# Fitting a nanobody to the helices of a bacterial IDEAL domain-containing protein

The target's only histidine sat at one edge of a mostly helical site, which ran from there across small and hydrophobic side chains to a cluster of charges. The target was a bacterial IDEAL domain-containing protein (possibly one domain of it), and the binder was a 116-residue nanobody. All structures were computed, and every binding outcome is a prediction from a modeled interface, not a measurement.

Target sequence: MKTKKEVLTSYLETAEETLLKINIRMEYVNKRHGEEQKQSFLRDLAELTADKKETENWVEFLKEEISKEK

Starting nanobody: QVQLVESGGGLVQPGGRLRLSCAASGFTHSIDLMQWYRQSPGTERELVAAILIETGLTDYGDSVKGRFTISRDNAKTTVYLEMNSLKPEDTATYYCSAKASKKEYWGRGTQVTVSS

In silico complex, binder last:
Amino acid sequence: MKTKKEVLTSYLETAEETLLKINIRMEYVNKRHGEEQKQSFLRDLAELTADKKETENWVEFLKEEISKEK
Amino acid sequence: QVQLVESGGGLVQPGGRLRLSCAASGFTHSIDLMQWYRQSPGTERELVAAILIETGLTDYGDSVKGRFTISRDNAKTTVYLEMNSLKPEDTATYYCSAKASKKEYWGRGTQVTVSS
């Protein structure tokens, strides 16, 4: 049976991986921007920015909850 | 309440200039993207300019590159469209849009008429 702290730590690992994936995707979209000037590049970046902000909020919450365990 | 309010439209002679403003208010999430679109009767809406609010990265429609400039204020709640070297083909209703938290919002539009 996993403890609350172990579950929270697992969630944090997943959340950090999600942030990394978002940043990688943003790098790709930025590199493609100058090749083809389409509205879709900025719209893609806006969508990824929204995802990043929400995931960062989740990471902050998880770190705070982990610090309360013990 | 979420609002986008455009202003600055009007009648101008060919070769003239105008500055449009779009003021955003009432948003509960940060705005990620603001855009200017335009539409003439009988045509589809056309992208004019876009700006990613966080970074300032911009993009323009082909027909306005080099003549129009999108910018934002320091508070990141108002965007501007500087329109130079205006042509009769630029005559349209200009709409502001904003994306926040994956939702898109639209203003009522402002009329720009370029005519002798």

Numbering is sequential along each chain, with no antibody scheme. Every mutation was made in the binder and compared with the baseline, meaning the best design up to that point.

## Trial 1: Thr58→Gly/Ser101→Thr

Thr58→Gly/Ser101→Thr probably left the binder holding the target less tightly. Thr58 in CDR2 had grazed target His33 and Leu42, and Ser101 in CDR3 had grazed target Ala50. The variant could not be placed reliably, and such light contacts did not explain the loss.

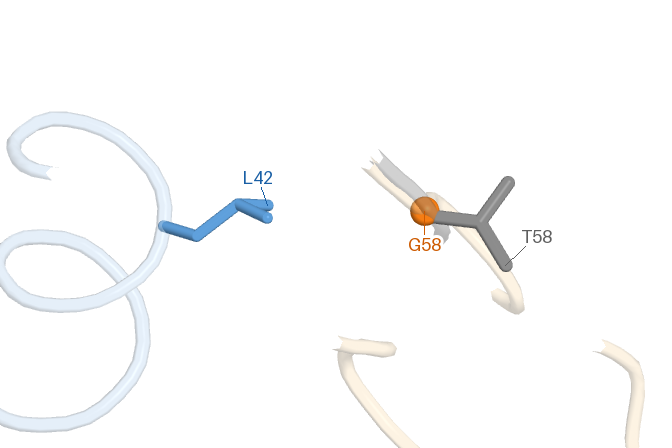
Thr58→Gly near target Leu42, with the old side chain gray, the new one orange and target residues blue. Throughout, dashed lines are the polar contacts of just the one model drawn; the text follows the consensus of the predictions, so the two can differ.

## Trial 2: Leu33→Tyr/Ser101→Arg

For Leu33→Tyr/Ser101→Arg, the predicted binding verdict was strongly unfavorable. Leu33 in CDR1 had nestled against target Leu42, Arg43 and Ala46, while Ser101 skimmed target Ala50. No trustworthy complex emerged. Both replacements were bulkier, so either may have crowded the helix.

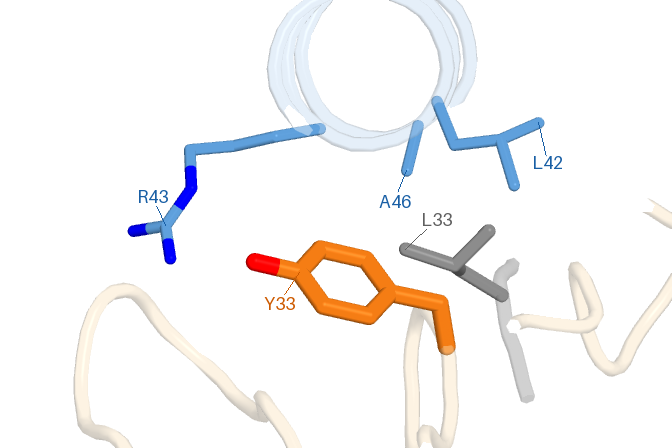
Leu33→Tyr with target Leu42, Arg43 and Ala46.

## Trial 3: Leu57→Gln/Lys102→His

Leu57→Gln/Lys102→His improved predicted binding and became the baseline. In CDR2, Leu57 had rested on target His33 and Leu42, whereas Gln57 hydrogen-bonded to target Asn30 and leaned on Phe41. In CDR3, histidine replaced the lysine's salt bridges to target Glu47 and Asp51 with hydrogen bonds, still lying against Glu47 and Ala50. This trial alone could not apportion the credit.

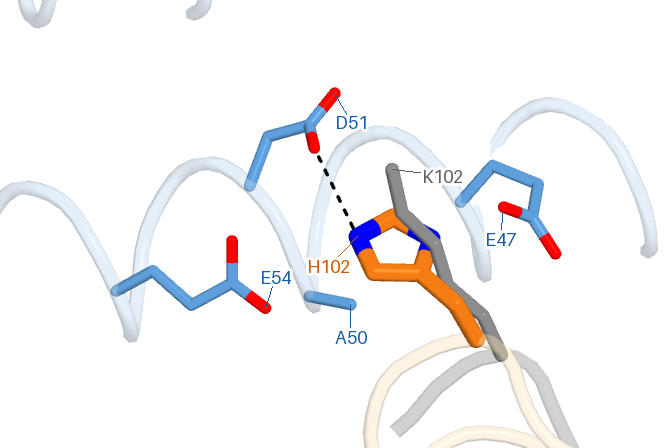
Lys102→His with target Glu47, Ala50, Asp51 and Glu54.

## Trial 4: Leu33→Gly/Glu54→Tyr

In silico, Leu33→Gly/Glu54→Tyr lowered affinity sharply, leaving the binding mode uncertain. Glycine removed the side chain that met target Leu42, Arg43 and Ala46, and tyrosine removed the charge behind CDR2's salt bridge to target Lys53. Either loss could have mattered.

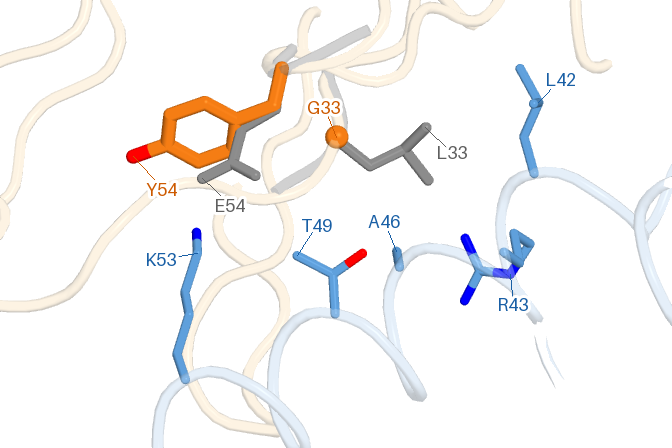
Leu33→Gly/Glu54→Tyr laid onto the earlier pose, with target Leu42, Arg43, Ala46 and Lys53.

## Trial 5: Leu33→Ala/Asp59→Glu

Modeled together, Leu33→Ala/Asp59→Glu appeared to impair binding badly, and no dependable pose was found. Alanine probably could not fill the leucine's place on the target helix. Asp59 in CDR2 had lain against target Leu42, though, so the longer acid there may also have contributed.

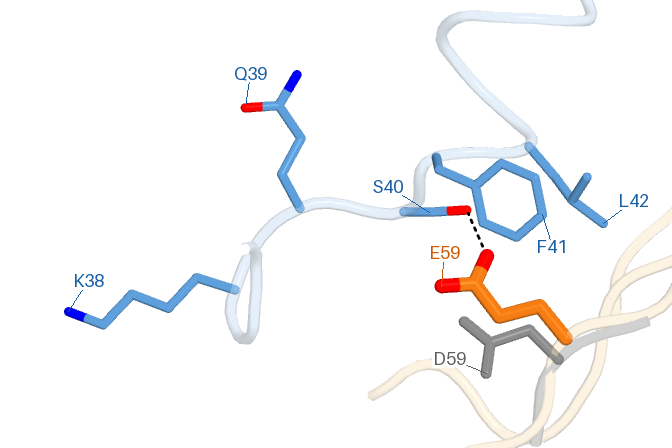
Asp59→Glu with target Lys38, Gln39 and Leu42.

## Trial 6: Leu33→Phe/Glu104→Asp

Leu33→Phe/Glu104→Asp probably left the binder gripping far less tightly, with no convincing placement. Phenylalanine kept position 33 hydrophobic but put a rigid ring where a branched chain had fitted. Glu104 in CDR3 had formed a salt bridge with target Arg43, which a shorter aspartate may have struggled to reach.

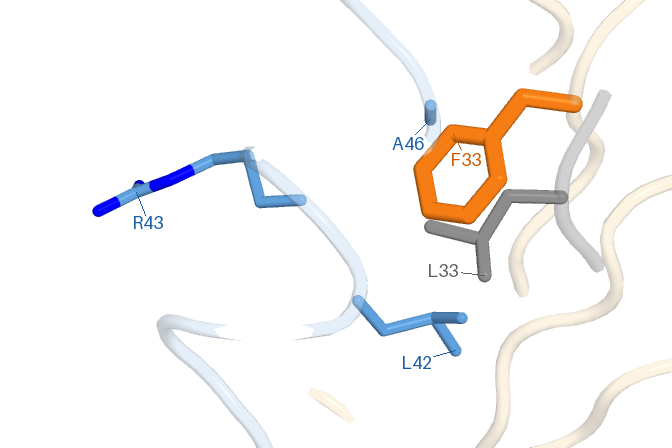
Leu33→Phe with target Leu42, Arg43 and Ala46.

## Trial 7: Ala50→Arg/Leu52→Met

The computed verdict on Ala50→Arg/Leu52→Met was strongly unfavorable. In CDR2, binder Ala50 had just reached target Leu42, and Leu52 had covered target Leu42, Leu45 and Ala46. The variant's pose was unresolved. A long, charged arginine seemed poorly suited to this greasy patch, but the methionine's effect was not separated from it.

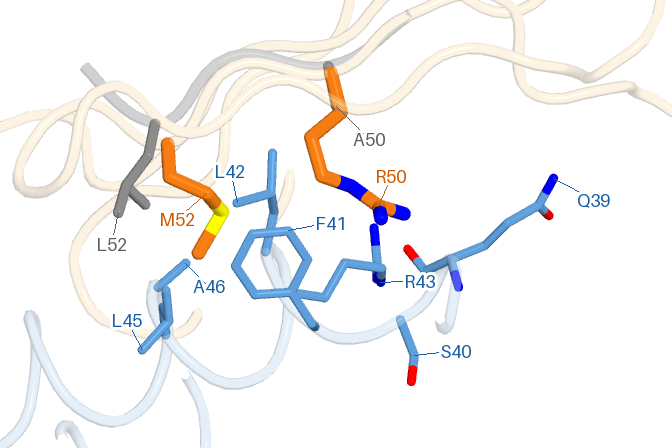
Ala50→Arg/Leu52→Met laid onto the earlier pose, with target Leu42, Leu45 and Ala46.

## Trial 8: Gln57→Leu

Gln57→Leu had essentially no effect on predicted binding, so the baseline kept glutamine. The leucine gave up the hydrogen bond to target Asn30 and the contact with Phe41, returning to His33 and Leu42, while binder Asp59 picked up target Gln39. The exchange looked even, which pointed to His102 as the source of the gain in trial 3.

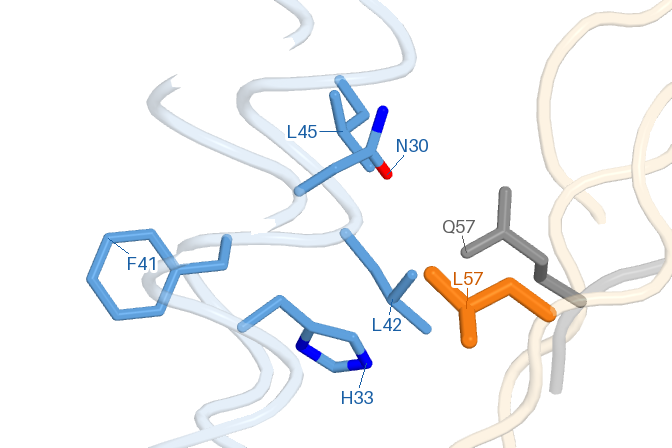
Gln57→Leu with target Asn30, His33, Phe41 and Leu42.

## Trial 9: Thr58→His/Asp59→Tyr

In silico, Thr58→His/Asp59→Tyr raised affinity, and both mutations were carried forward. Asp59 had met only target Leu42, but Tyr59 spread across Gln37, Lys38, Gln39 and Leu42. His58, like the threonine, made only glancing contacts, now including target His33 and Gln37. Binder Gln35 and framework Tyr37 also gained hydrogen bonds to target Gln39. A broad ring covering the target's loop was a plausible explanation, although neither mutation was tested alone.

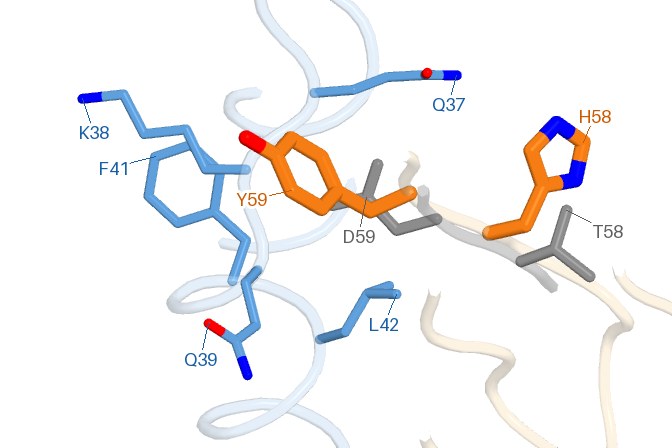
Thr58→His/Asp59→Tyr with target Gln37, Lys38, Gln39 and Leu42.

## Trial 10: Leu33→Met/Tyr59→Ala

In the model, Leu33→Met/Tyr59→Ala appeared to impair binding. Met33 kept the leucine's partners, target Leu42, Arg43 and Ala46. Ala59 retained only target Lys38, and binder Gln35 lost a hydrogen bond to target Arg43. The shrunken footprint at position 59 was the visible suspect, though methionine may also have fitted less well.

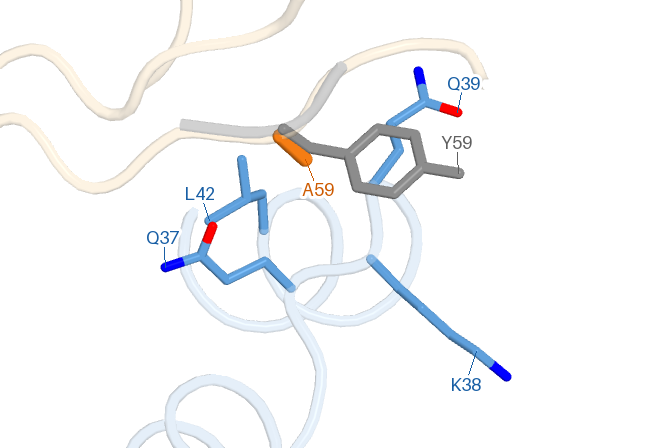
Tyr59→Ala with target Gln37, Lys38, Gln39 and Leu42.

## Trial 11: Leu33→Met/Tyr59→Leu

Leu33→Met/Tyr59→Leu probably loosened the binder's hold. Met33 again preserved the old contacts. Leu59 reached target Lys38, Gln39 and Leu42 but missed Gln37, and binder Tyr37 gained a hydrogen bond to target Arg43. Restoring most of the tyrosine's contacts was not enough, so either the ring mattered or the methionine shared with trial 10 was costly.

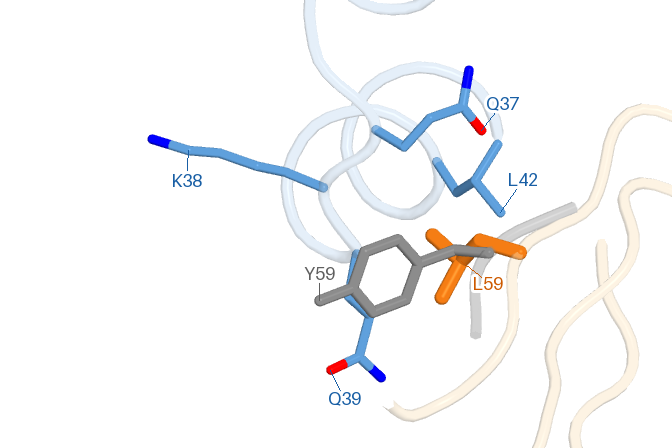
Tyr59→Leu with target Gln37, Lys38, Gln39 and Leu42.

## Trial 12: Gln57→Leu

Looking at Gln57→Leu on this baseline, the predicted verdict was favorable, and the leucine was kept. It traded the hydrogen bond to target Asn30 for contact with His33 and Leu42, and binder Tyr59 now reached target His33 too. The same mutation had been neutral in trial 8, so its value apparently depended on the neighboring His58 and Tyr59.

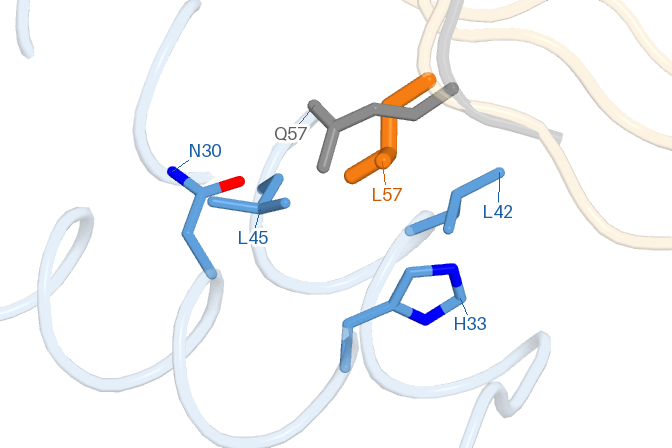
Gln57→Leu with target Asn30, His33 and Leu42.

## Trial 13: Asp32→Gly

Asp32→Gly greatly weakened predicted binding. This CDR1 aspartate had sat against target Ala46 and Thr49 and formed a salt bridge with Lys53. Glycine only brushed Ala46, and binder Tyr59 lost touch with target His33. Lost packing and lost charge pairing probably both counted, and glycine may also have loosened the loop.

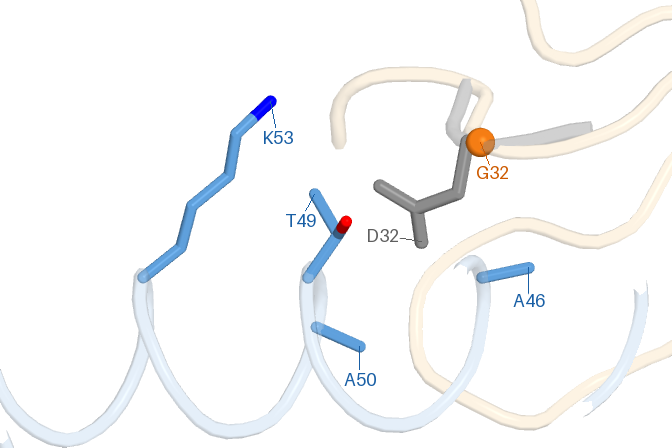
Asp32→Gly with target Ala46, Thr49 and Lys53.

## Trial 14: Leu57→Ser/His102→Tyr

In silico, Leu57→Ser/His102→Tyr lowered affinity. Serine was left with faint contact to target His33 and Leu42, and binder Tyr59 lost both of those partners. Tyr102 lay against target Ala50 and Asp51 and hydrogen-bonded to Asp51, including its backbone, but abandoned Glu47. Binder Lys99 also lost its salt bridge to Glu47. Both ends of the interface had suffered, so neither mutation could be singled out.

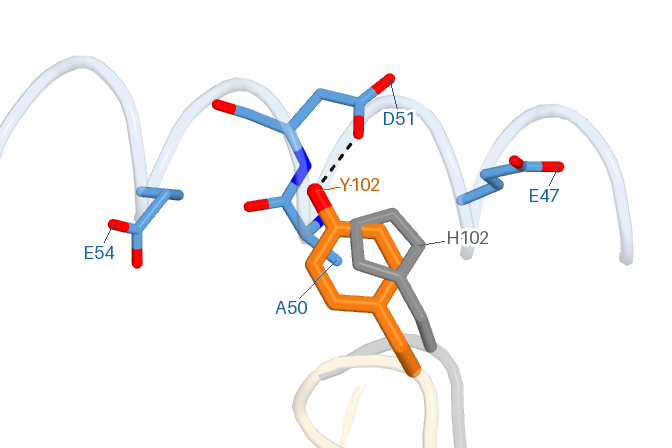
His102→Tyr with target Glu47, Ala50 and Asp51.

## Trial 15: Leu52→Phe

Modeled on its own, Leu52→Phe appeared to enhance binding, and it joined the baseline. The leucine had touched target Leu42, Leu45 and Ala46, whereas the ring lay over Leu45 and Thr49. Binder Tyr59 lost contact with target His33 and Leu42, yet the design still gained. Presumably the flat ring covered this stretch of helix more snugly.

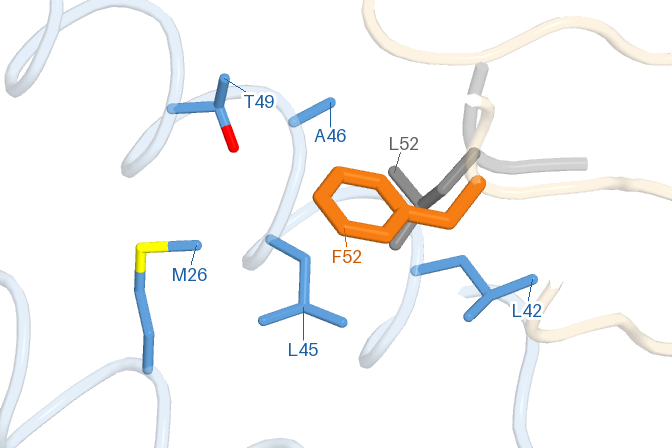
Leu52→Phe with target Leu42, Leu45, Ala46 and Thr49.

## Trial 16: Leu57→Tyr/Ser101→Ile

Leu57→Tyr/Ser101→Ile probably left the binder much less tightly bound, and the complex could not be modeled with confidence. Leu57 had rested on target His33, and Ser101 had skimmed target Ala50 and Glu54. Either larger side chain may have lacked room.

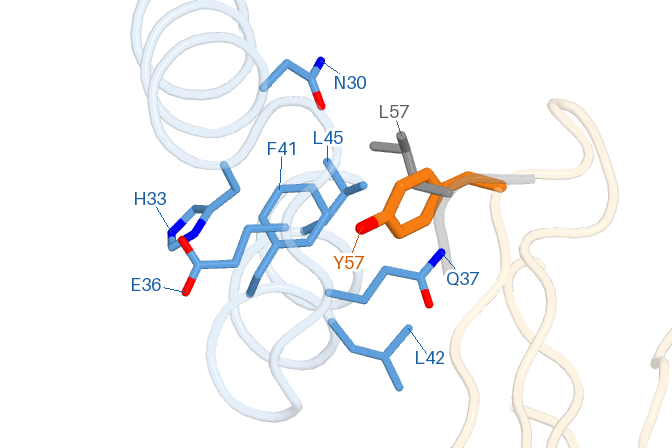
Leu57→Tyr with target Asn30, His33, Phe41 and Leu42.

## Trial 17: Ala50→Leu/Ser101→Asp

For Ala50→Leu/Ser101→Asp, the modeled verdict was strongly unfavorable, with no reliable pose to inspect. Leucine added bulk where binder Ala50 had lightly met target Leu42. Aspartate put a negative charge where Ser101 had approached target Glu54. Crowding, repulsion or both could have been responsible.

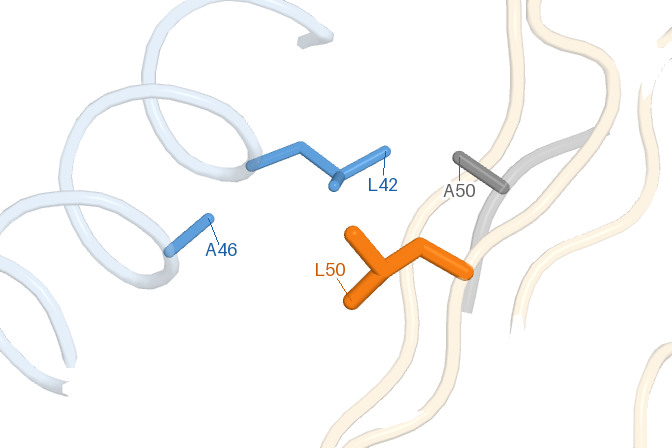
Ala50→Leu with target Leu42 and Ala46.

## Trial 18: Leu33→His

Leu33→His severely weakened predicted binding and left the pose in doubt. With no second mutation involved, the loss belonged to this position. A flat, polar ring was apparently a poor substitute for leucine against target Leu42, Arg43 and Ala46.

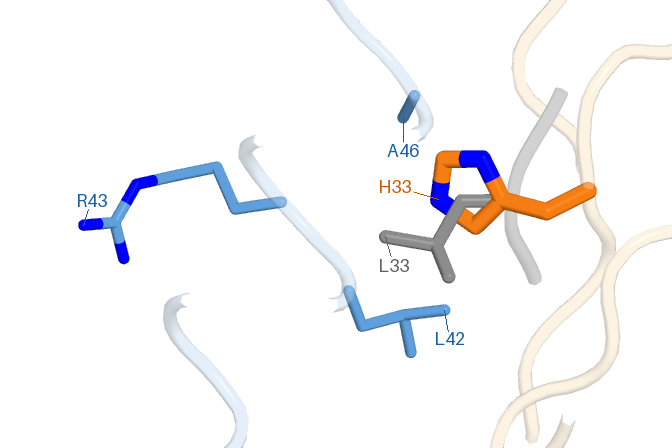
Leu33→His with target Leu42, Arg43 and Ala46.

## The final design and what the target wants

The best design was the one from trial 15, which differed from the start by Leu52→Phe/Thr58→His/Asp59→Tyr/Lys102→His. Its interface was modeled confidently, and its predicted binding was far better than the starting nanobody's.

Final nanobody: QVQLVESGGGLVQPGGRLRLSCAASGFTHSIDLMQWYRQSPGTERELVAAIFIETGLHYYGDSVKGRFTISRDNAKTTVYLEMNSLKPEDTATYYCSAKASHKEYWGRGTQVTVSS

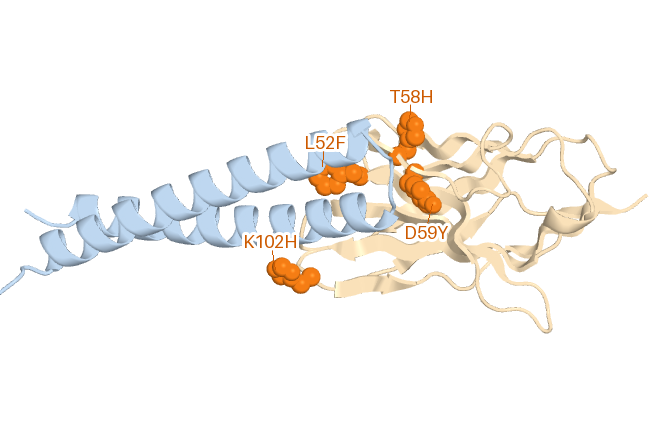
The whole final complex, with the target pale blue, the binder pale orange and side chains that differ from the start as orange spheres.

At the center of the site, the predictions favored hydrophobic side chains of the right shape: binder Leu33 against target Leu42, Arg43 and Ala46, and Phe52 over target Leu45 and Thr49. Every variant that replaced Leu33 fared worse, though only histidine was tested alone and methionine at least kept the contacts. Binder Asp32 was also worth keeping against target Ala46 and Thr49, even though its salt bridge was absent from the final model.

Toward the target's loop, they favored Leu57 on target His33, with His58 hydrogen-bonding to that residue through a backbone contact, and aromatic Tyr59 across target Gln37, Lys38 and Gln39. Binder Gln35 and Tyr37 supplied hydrogen bonds to target Gln39, and framework Leu47 rested against it.

At the acidic end, they favored a compact hydrogen-bonding ring, His102, facing target Glu47, Asp51 and Glu54, with binder Lys99 pairing with Glu47.

The predictions argued against replacing binder Leu33 or stripping the side chain from Asp32. More tentatively, since these changes always came paired with others, they argued against shrinking Tyr59 or enlarging binder Ala50 and Ser101.